# Fitting an antibody to ribosomal protein uS10

How does an antibody grip a surface where oily side chains lie among charged ones? This site on small ribosomal subunit protein uS10, from a Micrarchaeota archaeon, mixes the two across its strands and loops. A binder must cover nonpolar groups while compensating any charges it strips of water.

Target sequence: MGKVRIKLLGRDSKELDELCRQIVEIAKAGGVRVSGPIPLPTKKLIVPTRRTPCGDGSDTYERWIMKIHKRLIEIEGDERILRQIIRVKVPDTVRIEMTIS

Starting antibody Fv, VH and VL: VH: QVQLQQSGPRLVRPSQTLSLTCAISGDSIKSFDLQWSWIRQSPSRGLEWLGRTYRLIAWKNDYAVSVKSRITVNPDTSRNQFTLQLNSVTPEDTALYYCARAKVTIGSGGGSYFDYWGQGTLVTVSS VL: QSALTQPASVSGSPGQSITISCTGTSSDIGGYNYVNWYQQHPDKAPKVLLYEVSKRASGVSSRFSGSKSGNTASLTISGLQAEDQADYHCSSLDNNADTVFGGGTKLTVL

This is the structural model for those sequences.
Amino acid sequence: MGKVRIKLLGRDSKELDELCRQIVEIAKAGGVRVSGPIPLPTKKLIVPTRRTPCGDGSDTYERWIMKIHKRLIEIEGDERILRQIIRVKVPDTVRIEMTIS
Amino acid sequence: QVQLQQSGPRLVRPSQTLSLTCAISGDSIKSFDLQWSWIRQSPSRGLEWLGRTYRLIAWKNDYAVSVKSRITVNPDTSRNQFTLQLNSVTPEDTALYYCARAKVTIGSGGGSYFDYWGQGTLVTVSS
Amino acid sequence: QSALTQPASVSGSPGQSITISCTGTSSDIGGYNYVNWYQQHPDKAPKVLLYEVSKRASGVSSRFSGSKSGNTASLTISGLQAEDQADYHCSSLDNNADTVFGGGTKLTVL
Repeated sequence: MGKVRIKLLGRDSKELDELCRQIVEIAKAGGVRVSGPIPLPTKKLIVPTRRTPCGDGSDTYERWIMKIHKRLIEIEGDERILRQIIRVKVPDTVRIEMTIS
Repeated sequence: QVQLQQSGPRLVRPSQTLSLTCAISGDSIKSFDLQWSWIRQSPSRGLEWLGRTYRLIAWKNDYAVSVKSRITVNPDTSRNQFTLQLNSVTPEDTALYYCARAKVTIGSGGGSYFDYWGQGTLVTVSS
Repeated sequence: QSALTQPASVSGSPGQSITISCTGTSSDIGGYNYVNWYQQHPDKAPKVLLYEVSKRASGVSSRFSGSKSGNTASLTISGLQAEDQADYHCSSLDNNADTVFGGGTKLTVL
């Protein structure tokens, strides 16, 4: 059983930190070693989108820029604890990525 | 694992509406870094992007200029799926239709690429 | 509409390097760095190889590389292998934020 890296990405840092708190509590209650949440560098998500059109012609597109906050949690791998973590309710503004090493 | 499952009729008569559905599993249609597209492929025109739907703050739809007068792409968040409706079809709309997920890249210039595709639906428009 | 132009076919022998071109305009390839390359084997959906001109998608061999100059993007396949025989499609965003594709290139491995 290796380490599990849990990366959380989200638009709202407060919402992201609350999810991190829940995950860390699950790991601690289960008695596994946990480190983090470590804040990773904030990145940009740039979405090219069509301007609100006026008439038929094409104008330049807009760039929507969102800041994506990132957190890393590492826990000792334990199948029981991982099953509890995947049941955590994740808002559609957050993405969780897990890797097992 | 992410999977896109297409459904809909394979034969449509001219002047009718082509309707296809793409059901998403392993992902949420509302994900902030994803976009959901319809793309078709024919021997004469190759790959042709038709339109997309995606959620930023509100839902947005972008439609290719060539079809924008006839196309609607609708998200259905309750069923985690999205649909294509293409009105007033002609035999020139005969093609292999795909739905596809586009990943919008984080931490770069805002590019996107299609990383998951449906199985494809060959639609024939014929009387 | 501003379709991207690719050669209809290219061929090469195993072990050689080949390059597939994709030419657009200043309104797409020339103006932005949103060029993608897709590989498509018969009866399968396309699979992304490169995005943002030169970045390799996960699991894609370093034998695939990309570049652009002006309005022309290039996919280079080094160390050509039989499994590389497929259709190759380029794409870009344009000034309307539409995705536009090239006509496709059939690569034959001799």

Numbering is sequential along each chain, with no antibody scheme applied. All structures and outcomes here are computed, and none has been checked by experiment.

## 1. VH position 108

Suppose VH gets tyrosine in place of Ser108: what happens to binding?

Predicted binding drops sharply from the starting design. The serine, in CDR-H3, only grazes target Lys44 and Ile46, and the mutant cannot be placed reliably. There may be too little room for a ring.

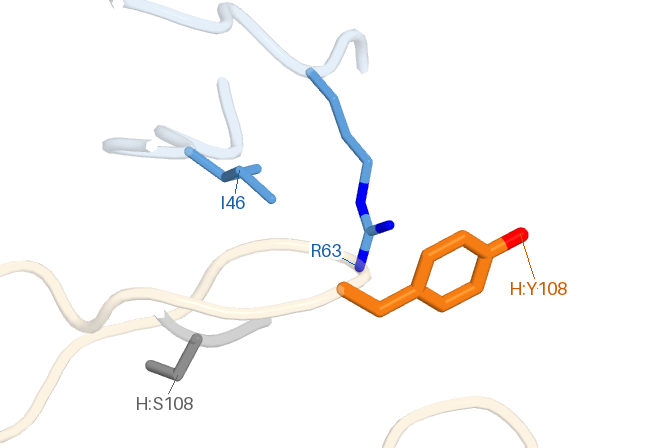
Tyrosine (orange) in place of VH Ser108 (gray), overlaid on the earlier pose, with target Ile46 and Arg63 (blue). These views use one predicted model apiece and draw its polar contacts as dashes; some don't hold up in repeat predictions, and the text doesn't count them.

## 2. VH position 105 and VL position 95

Would proline in place of VH Thr105, plus aspartate in place of VL Asn95, make the binder better?

Probably not; the prediction is worse. VH Thr105 in CDR-H3 brushes target Lys44 and Leu45, while VL Asn95 in CDR-L3 shares a backbone hydrogen bond with target Tyr61. The mutant has no dependable pose, and either proline's rigidity or the added charge could be responsible.

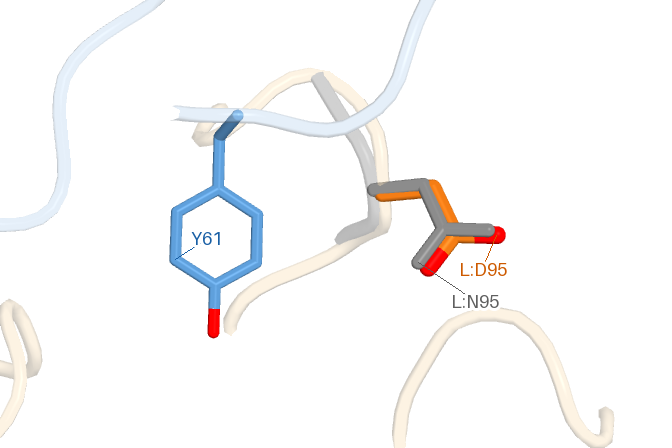
Aspartate in place of VL Asn95, overlaid on the earlier pose, with target Tyr61.

## 3. VH position 31

If you tried methionine in place of VH Ser31, what would you anticipate?

A predicted improvement. In CDR-H1, serine hydrogen-bonds to target Arg95, whereas methionine lies against target Val94 and Arg95. The added nonpolar contact seems to outweigh losing both that bond and the contact of VH Phe32 with target Leu45. This mutant becomes the best design so far.

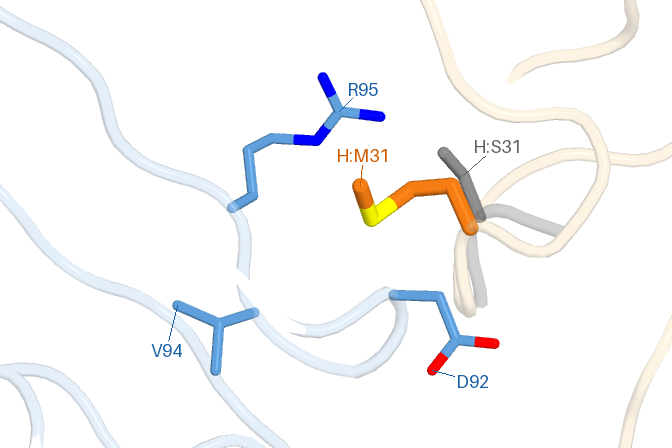
Methionine in place of VH Ser31, with target Asp92, Val94 and Arg95.

## 4. VH position 54

Should the mutant with phenylalanine in place of VH Tyr54 bind worse than the best design so far?

No, it is expected to bind better, and the change is kept. This CDR-H2 ring still rests on target Val47 but loses its hydrogen bond to target Thr49. VH Asp62 now bonds to that threonine and VH Lys60 to the backbone of target Arg50, although VL Asn95 loses its bond to target Tyr61. The hydroxyl seems dispensable when neighbours supply polar partners.

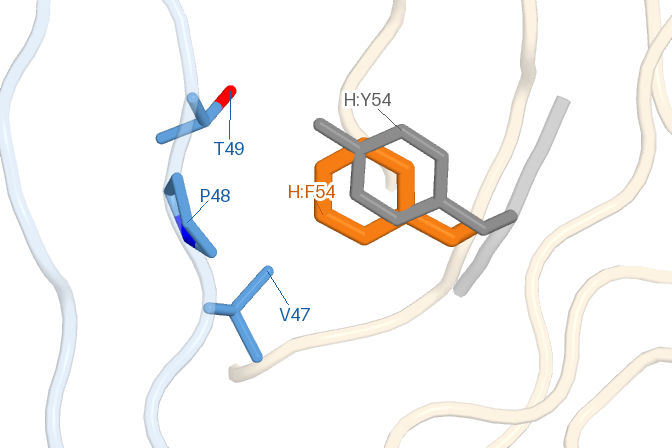
Phenylalanine in place of VH Tyr54, with target Val47, Pro48 and Thr49.

## 5. VH position 110

Can the mutant with phenylalanine in place of VH Gly110 out-bind the best design so far?

No, it is predicted to fall far short. The CDR-H3 glycine lightly touches target Ile46 and Pro48, and no convincing complex emerges with phenylalanine. The loop may need glycine's smallness or its backbone freedom.

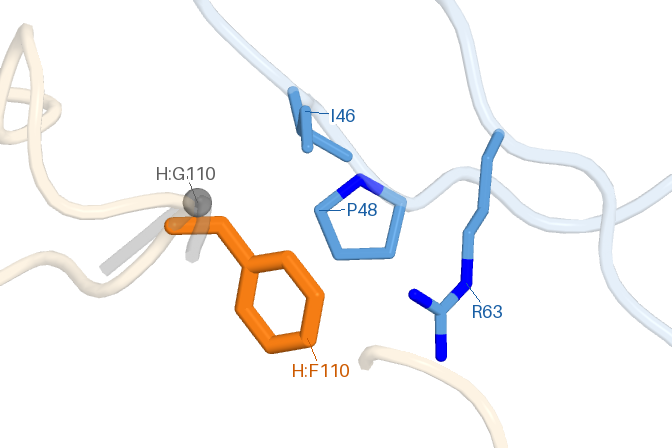
Phenylalanine in place of VH Gly110, with target Ile46, Pro48 and Arg63.

## 6. VH position 54

With leucine in place of VH Phe54, what happens to binding?

Modelled binding stays about level. Leucine only skims target Val47, where phenylalanine sits snugly, so close aromatic packing here appears optional. Phenylalanine stays.

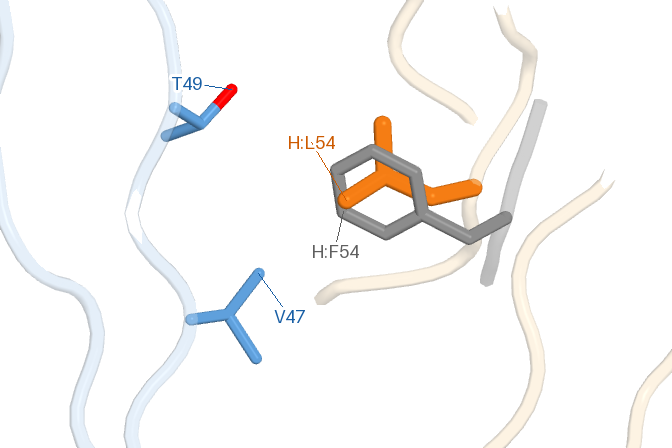
Leucine in place of VH Phe54, with target Val47 and Thr49.

## 7. VH position 54 and VL position 98

Would tyrosine in place of VH Phe54, plus glycine in place of VL Asp98, improve the binder?

Probably not; the prediction looks unchanged, and neither change is kept. Tyrosine regains its hydrogen bond to target Thr49 as VH Asp62 loses its own, and glycine removes a CDR-L3 salt bridge to target Arg50. VL Ala97 leaves target Thr49 and Tyr61, while VL Leu93 picks up the latter. Since tyrosine alone fares worse than phenylalanine, glycine may compensate, perhaps by letting its loop resettle.

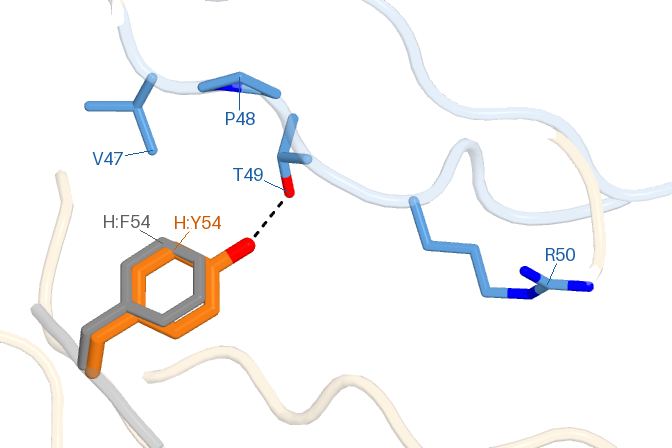
Tyrosine in place of VH Phe54, with target Val47, Pro48, Thr49 and Arg50.

## 8. VH position 106

What would you anticipate from proline in place of VH Ile106?

A decline in predicted binding. The CDR-H3 isoleucine leans on target Lys43 and Ile68. Proline keeps the lysine contact but trades target Ile68 for Leu45, and VH Ser28 loses a hydrogen bond to target Asp92. Proline's shorter reach or constrained backbone may be the cause.

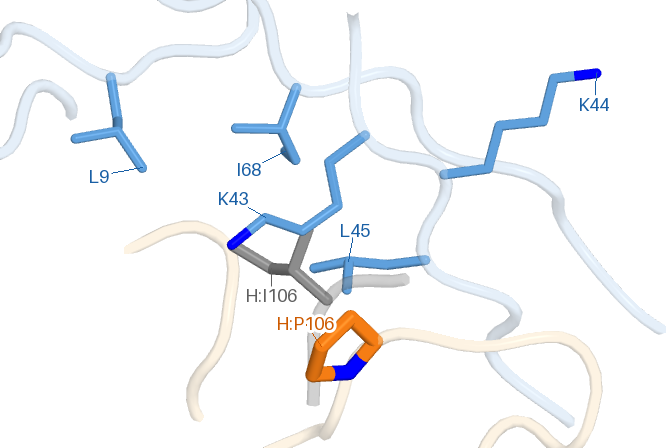
Proline in place of VH Ile106, with target Lys43, Leu45 and Ile68.

## 9. VH positions 27 and 110

Should a mutant with glutamine in place of VH Asp27 and phenylalanine in place of VH Gly110 bind worse than the best design so far?

Yes, far worse by prediction. The changes remove a CDR-H1 charge that pairs with target Arg95 and add bulk beside target Ile46 and Pro48, leaving no trustworthy pose. The phenylalanine alone causes a large drop in mutant 5, so this says little about glutamine.

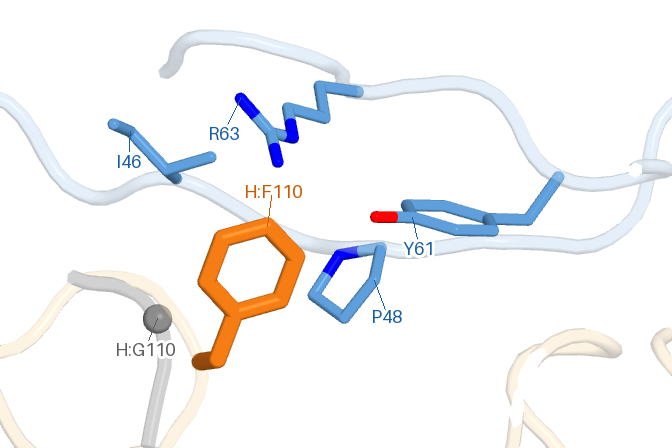
Phenylalanine in place of VH Gly110, with target Ile46, Pro48, Tyr61 and Arg63.

## 10. VH position 27

Can the mutant with asparagine in place of VH Asp27 out-bind the best design so far?

No, the predictions roughly tie, and aspartate stays. Asparagine gives up the salt bridge to target Arg95 and makes no lasting contact. However, VH Arg101 no longer sits near that arginine, so reduced repulsion may offset the loss.

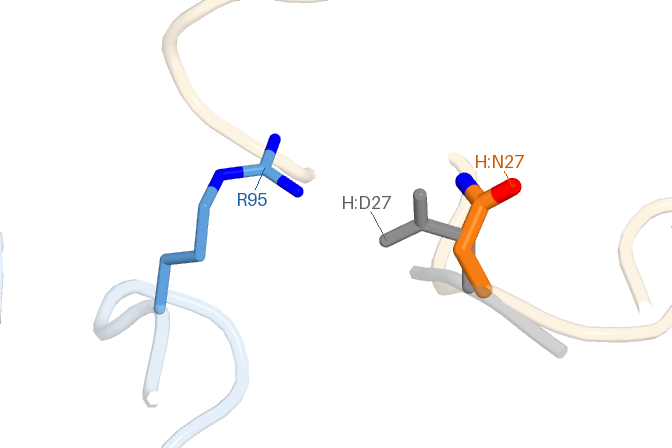
Asparagine in place of VH Asp27, with target Arg95.

## 11. VH positions 32 and 54

Suppose VH gets serine in place of Phe32 and leucine in place of Phe54: how does binding respond?

Computed binding falls steeply. VH Phe32 in CDR-H1 nestles among target Leu9, Gly10, Leu45, Ile68, Thr93 and Arg95, and VH Phe54 meets target Val47. The mutant's placement is uncertain. Because leucine alone is tolerated, suspicion falls on serine, which is probably too small and polar for this patch, though it is not tested separately.

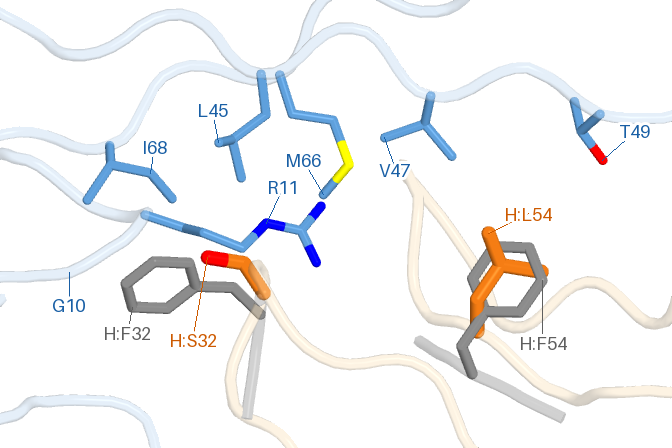
Serine in place of VH Phe32 and leucine in place of VH Phe54, with target residues including Gly10, Leu45, Val47 and Ile68.

## 12. VL position 97

Would leucine in place of VL Ala97 make a better binder?

Probably not; it is modelled as worse. Leucine keeps alanine's contacts with target Thr49 and Tyr61 and also reaches target Pro48, which its CDR-L3 neighbour Leu93 loses. VH Lys60 swaps a hydrogen bond to target Thr49 for a salt bridge to target Glu62. The extra bulk may unsettle well-placed neighbours.

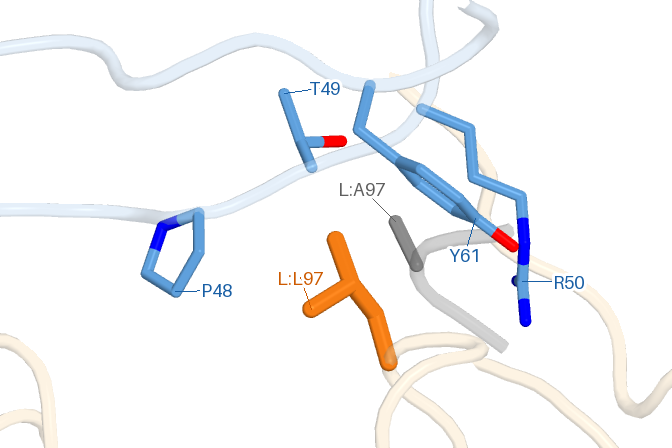
Leucine in place of VL Ala97, with target Pro48, Thr49, Arg50 and Tyr61.

## 13. VH positions 57 and 60

If you tried aspartate in place of VH Ile57 and glutamate in place of VH Lys60, what would you expect?

A large predicted decline. In CDR-H2, the isoleucine has only glancing contact with target Arg11 and Trp64, while the lysine hydrogen-bonds to target Thr49 and the Arg50 backbone. The mutant yields no reliable pose. Glutamate cannot donate those bonds, which may matter, but the two effects cannot be separated.

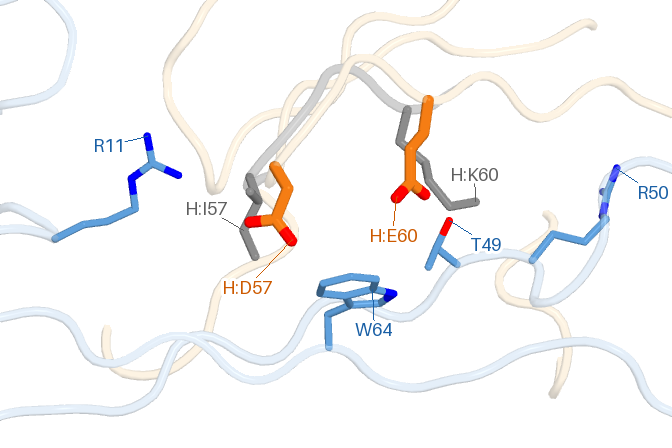
Aspartate in place of VH Ile57 and glutamate in place of VH Lys60, overlaid on the earlier pose, with target Arg11, Thr49, Arg50 and Trp64.

## 14. VH position 27

Should glutamate in place of VH Asp27 weaken binding?

No, predicted binding is about the same, and aspartate is retained. Both acids pair with target Arg95, whose flexible side chain may accommodate either length. VH Ser28 loses contact with target Asp92, while VH Arg101 no longer crowds target Arg95.

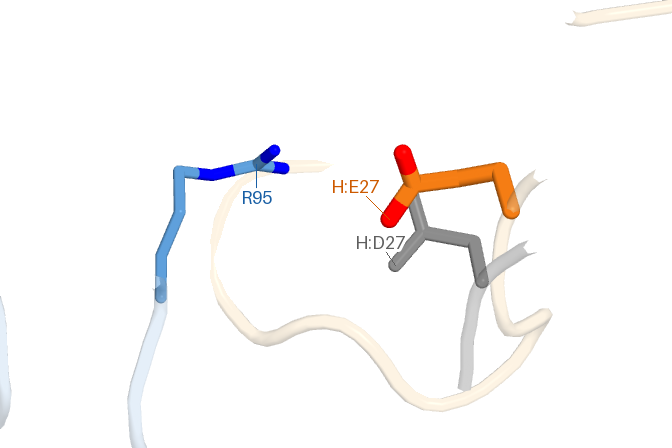
Glutamate in place of VH Asp27, with target Arg95.

## 15. VH positions 55 and 105

Can a mutant with histidine in place of VH Arg55 and isoleucine in place of VH Thr105 out-bind the best design so far?

Yes, it is predicted to, and both changes are kept. Neither position, in CDR-H2 and CDR-H3 respectively, touches the target consistently before or after. VH Asp33 gains packing against target Arg95, but the contacts do not clearly explain the improvement, and neither change can be credited alone.

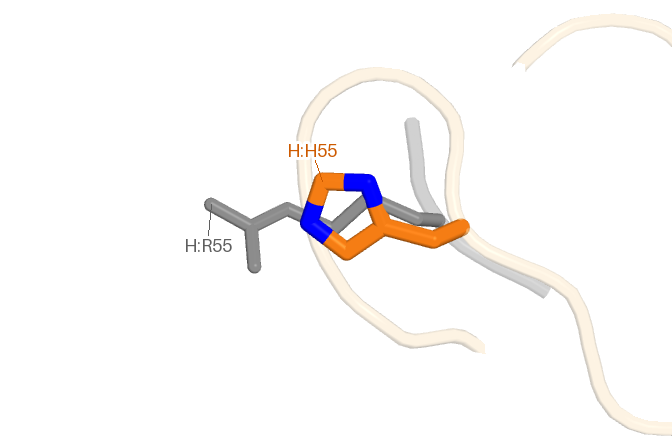
Histidine in place of VH Arg55, with no target residue close enough to draw.

## What this target wants

Mutant 15 is the best overall, carrying VH Met31, Phe54, His55 and Ile105. Its predicted binding is far better than the starting design's, with moderate confidence in the modelled interface.

Final sequence: VH: QVQLQQSGPRLVRPSQTLSLTCAISGDSIKMFDLQWSWIRQSPSRGLEWLGRTFHLIAWKNDYAVSVKSRITVNPDTSRNQFTLQLNSVTPEDTALYYCARAKVIIGSGGGSYFDYWGQGTLVTVSS VL: QSALTQPASVSGSPGQSITISCTGTSSDIGGYNYVNWYQQHPDKAPKVLLYEVSKRASGVSSRFSGSKSGNTASLTISGLQAEDQADYHCSSLDNNADTVFGGGTKLTVL

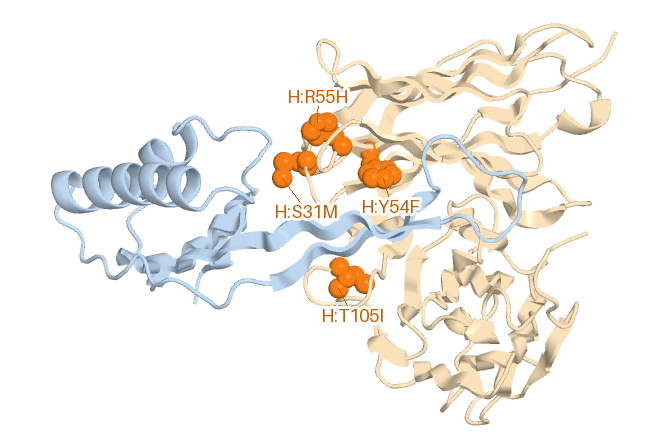
The final complex, with the target pale blue, the binder pale orange and side chains that differ from the start as orange spheres.

The predictions favor nonpolar packing: methionine at VH 31 against target Arg95, isoleucine at VH 106 beside target Leu45 and Ile68, and probably a large ring at VH 32 on the same patch. Either phenylalanine or leucine suits VH 54, near target Val47.

Polar contacts flank this packing. VH Lys60 and Asp62 hydrogen-bond to target Thr49 and the Arg50 backbone, and VH Asp33 pairs with target Arg95. VH 27 is permissive, accepting aspartate, glutamate or asparagine.

The predictions disfavor aromatic bulk at VH 108 and 110, leucine at VL 97 and proline at VH 106. They also disfavor two pairings: acids at VH 57 and 60, and proline at VH 105 with aspartate at VL 95.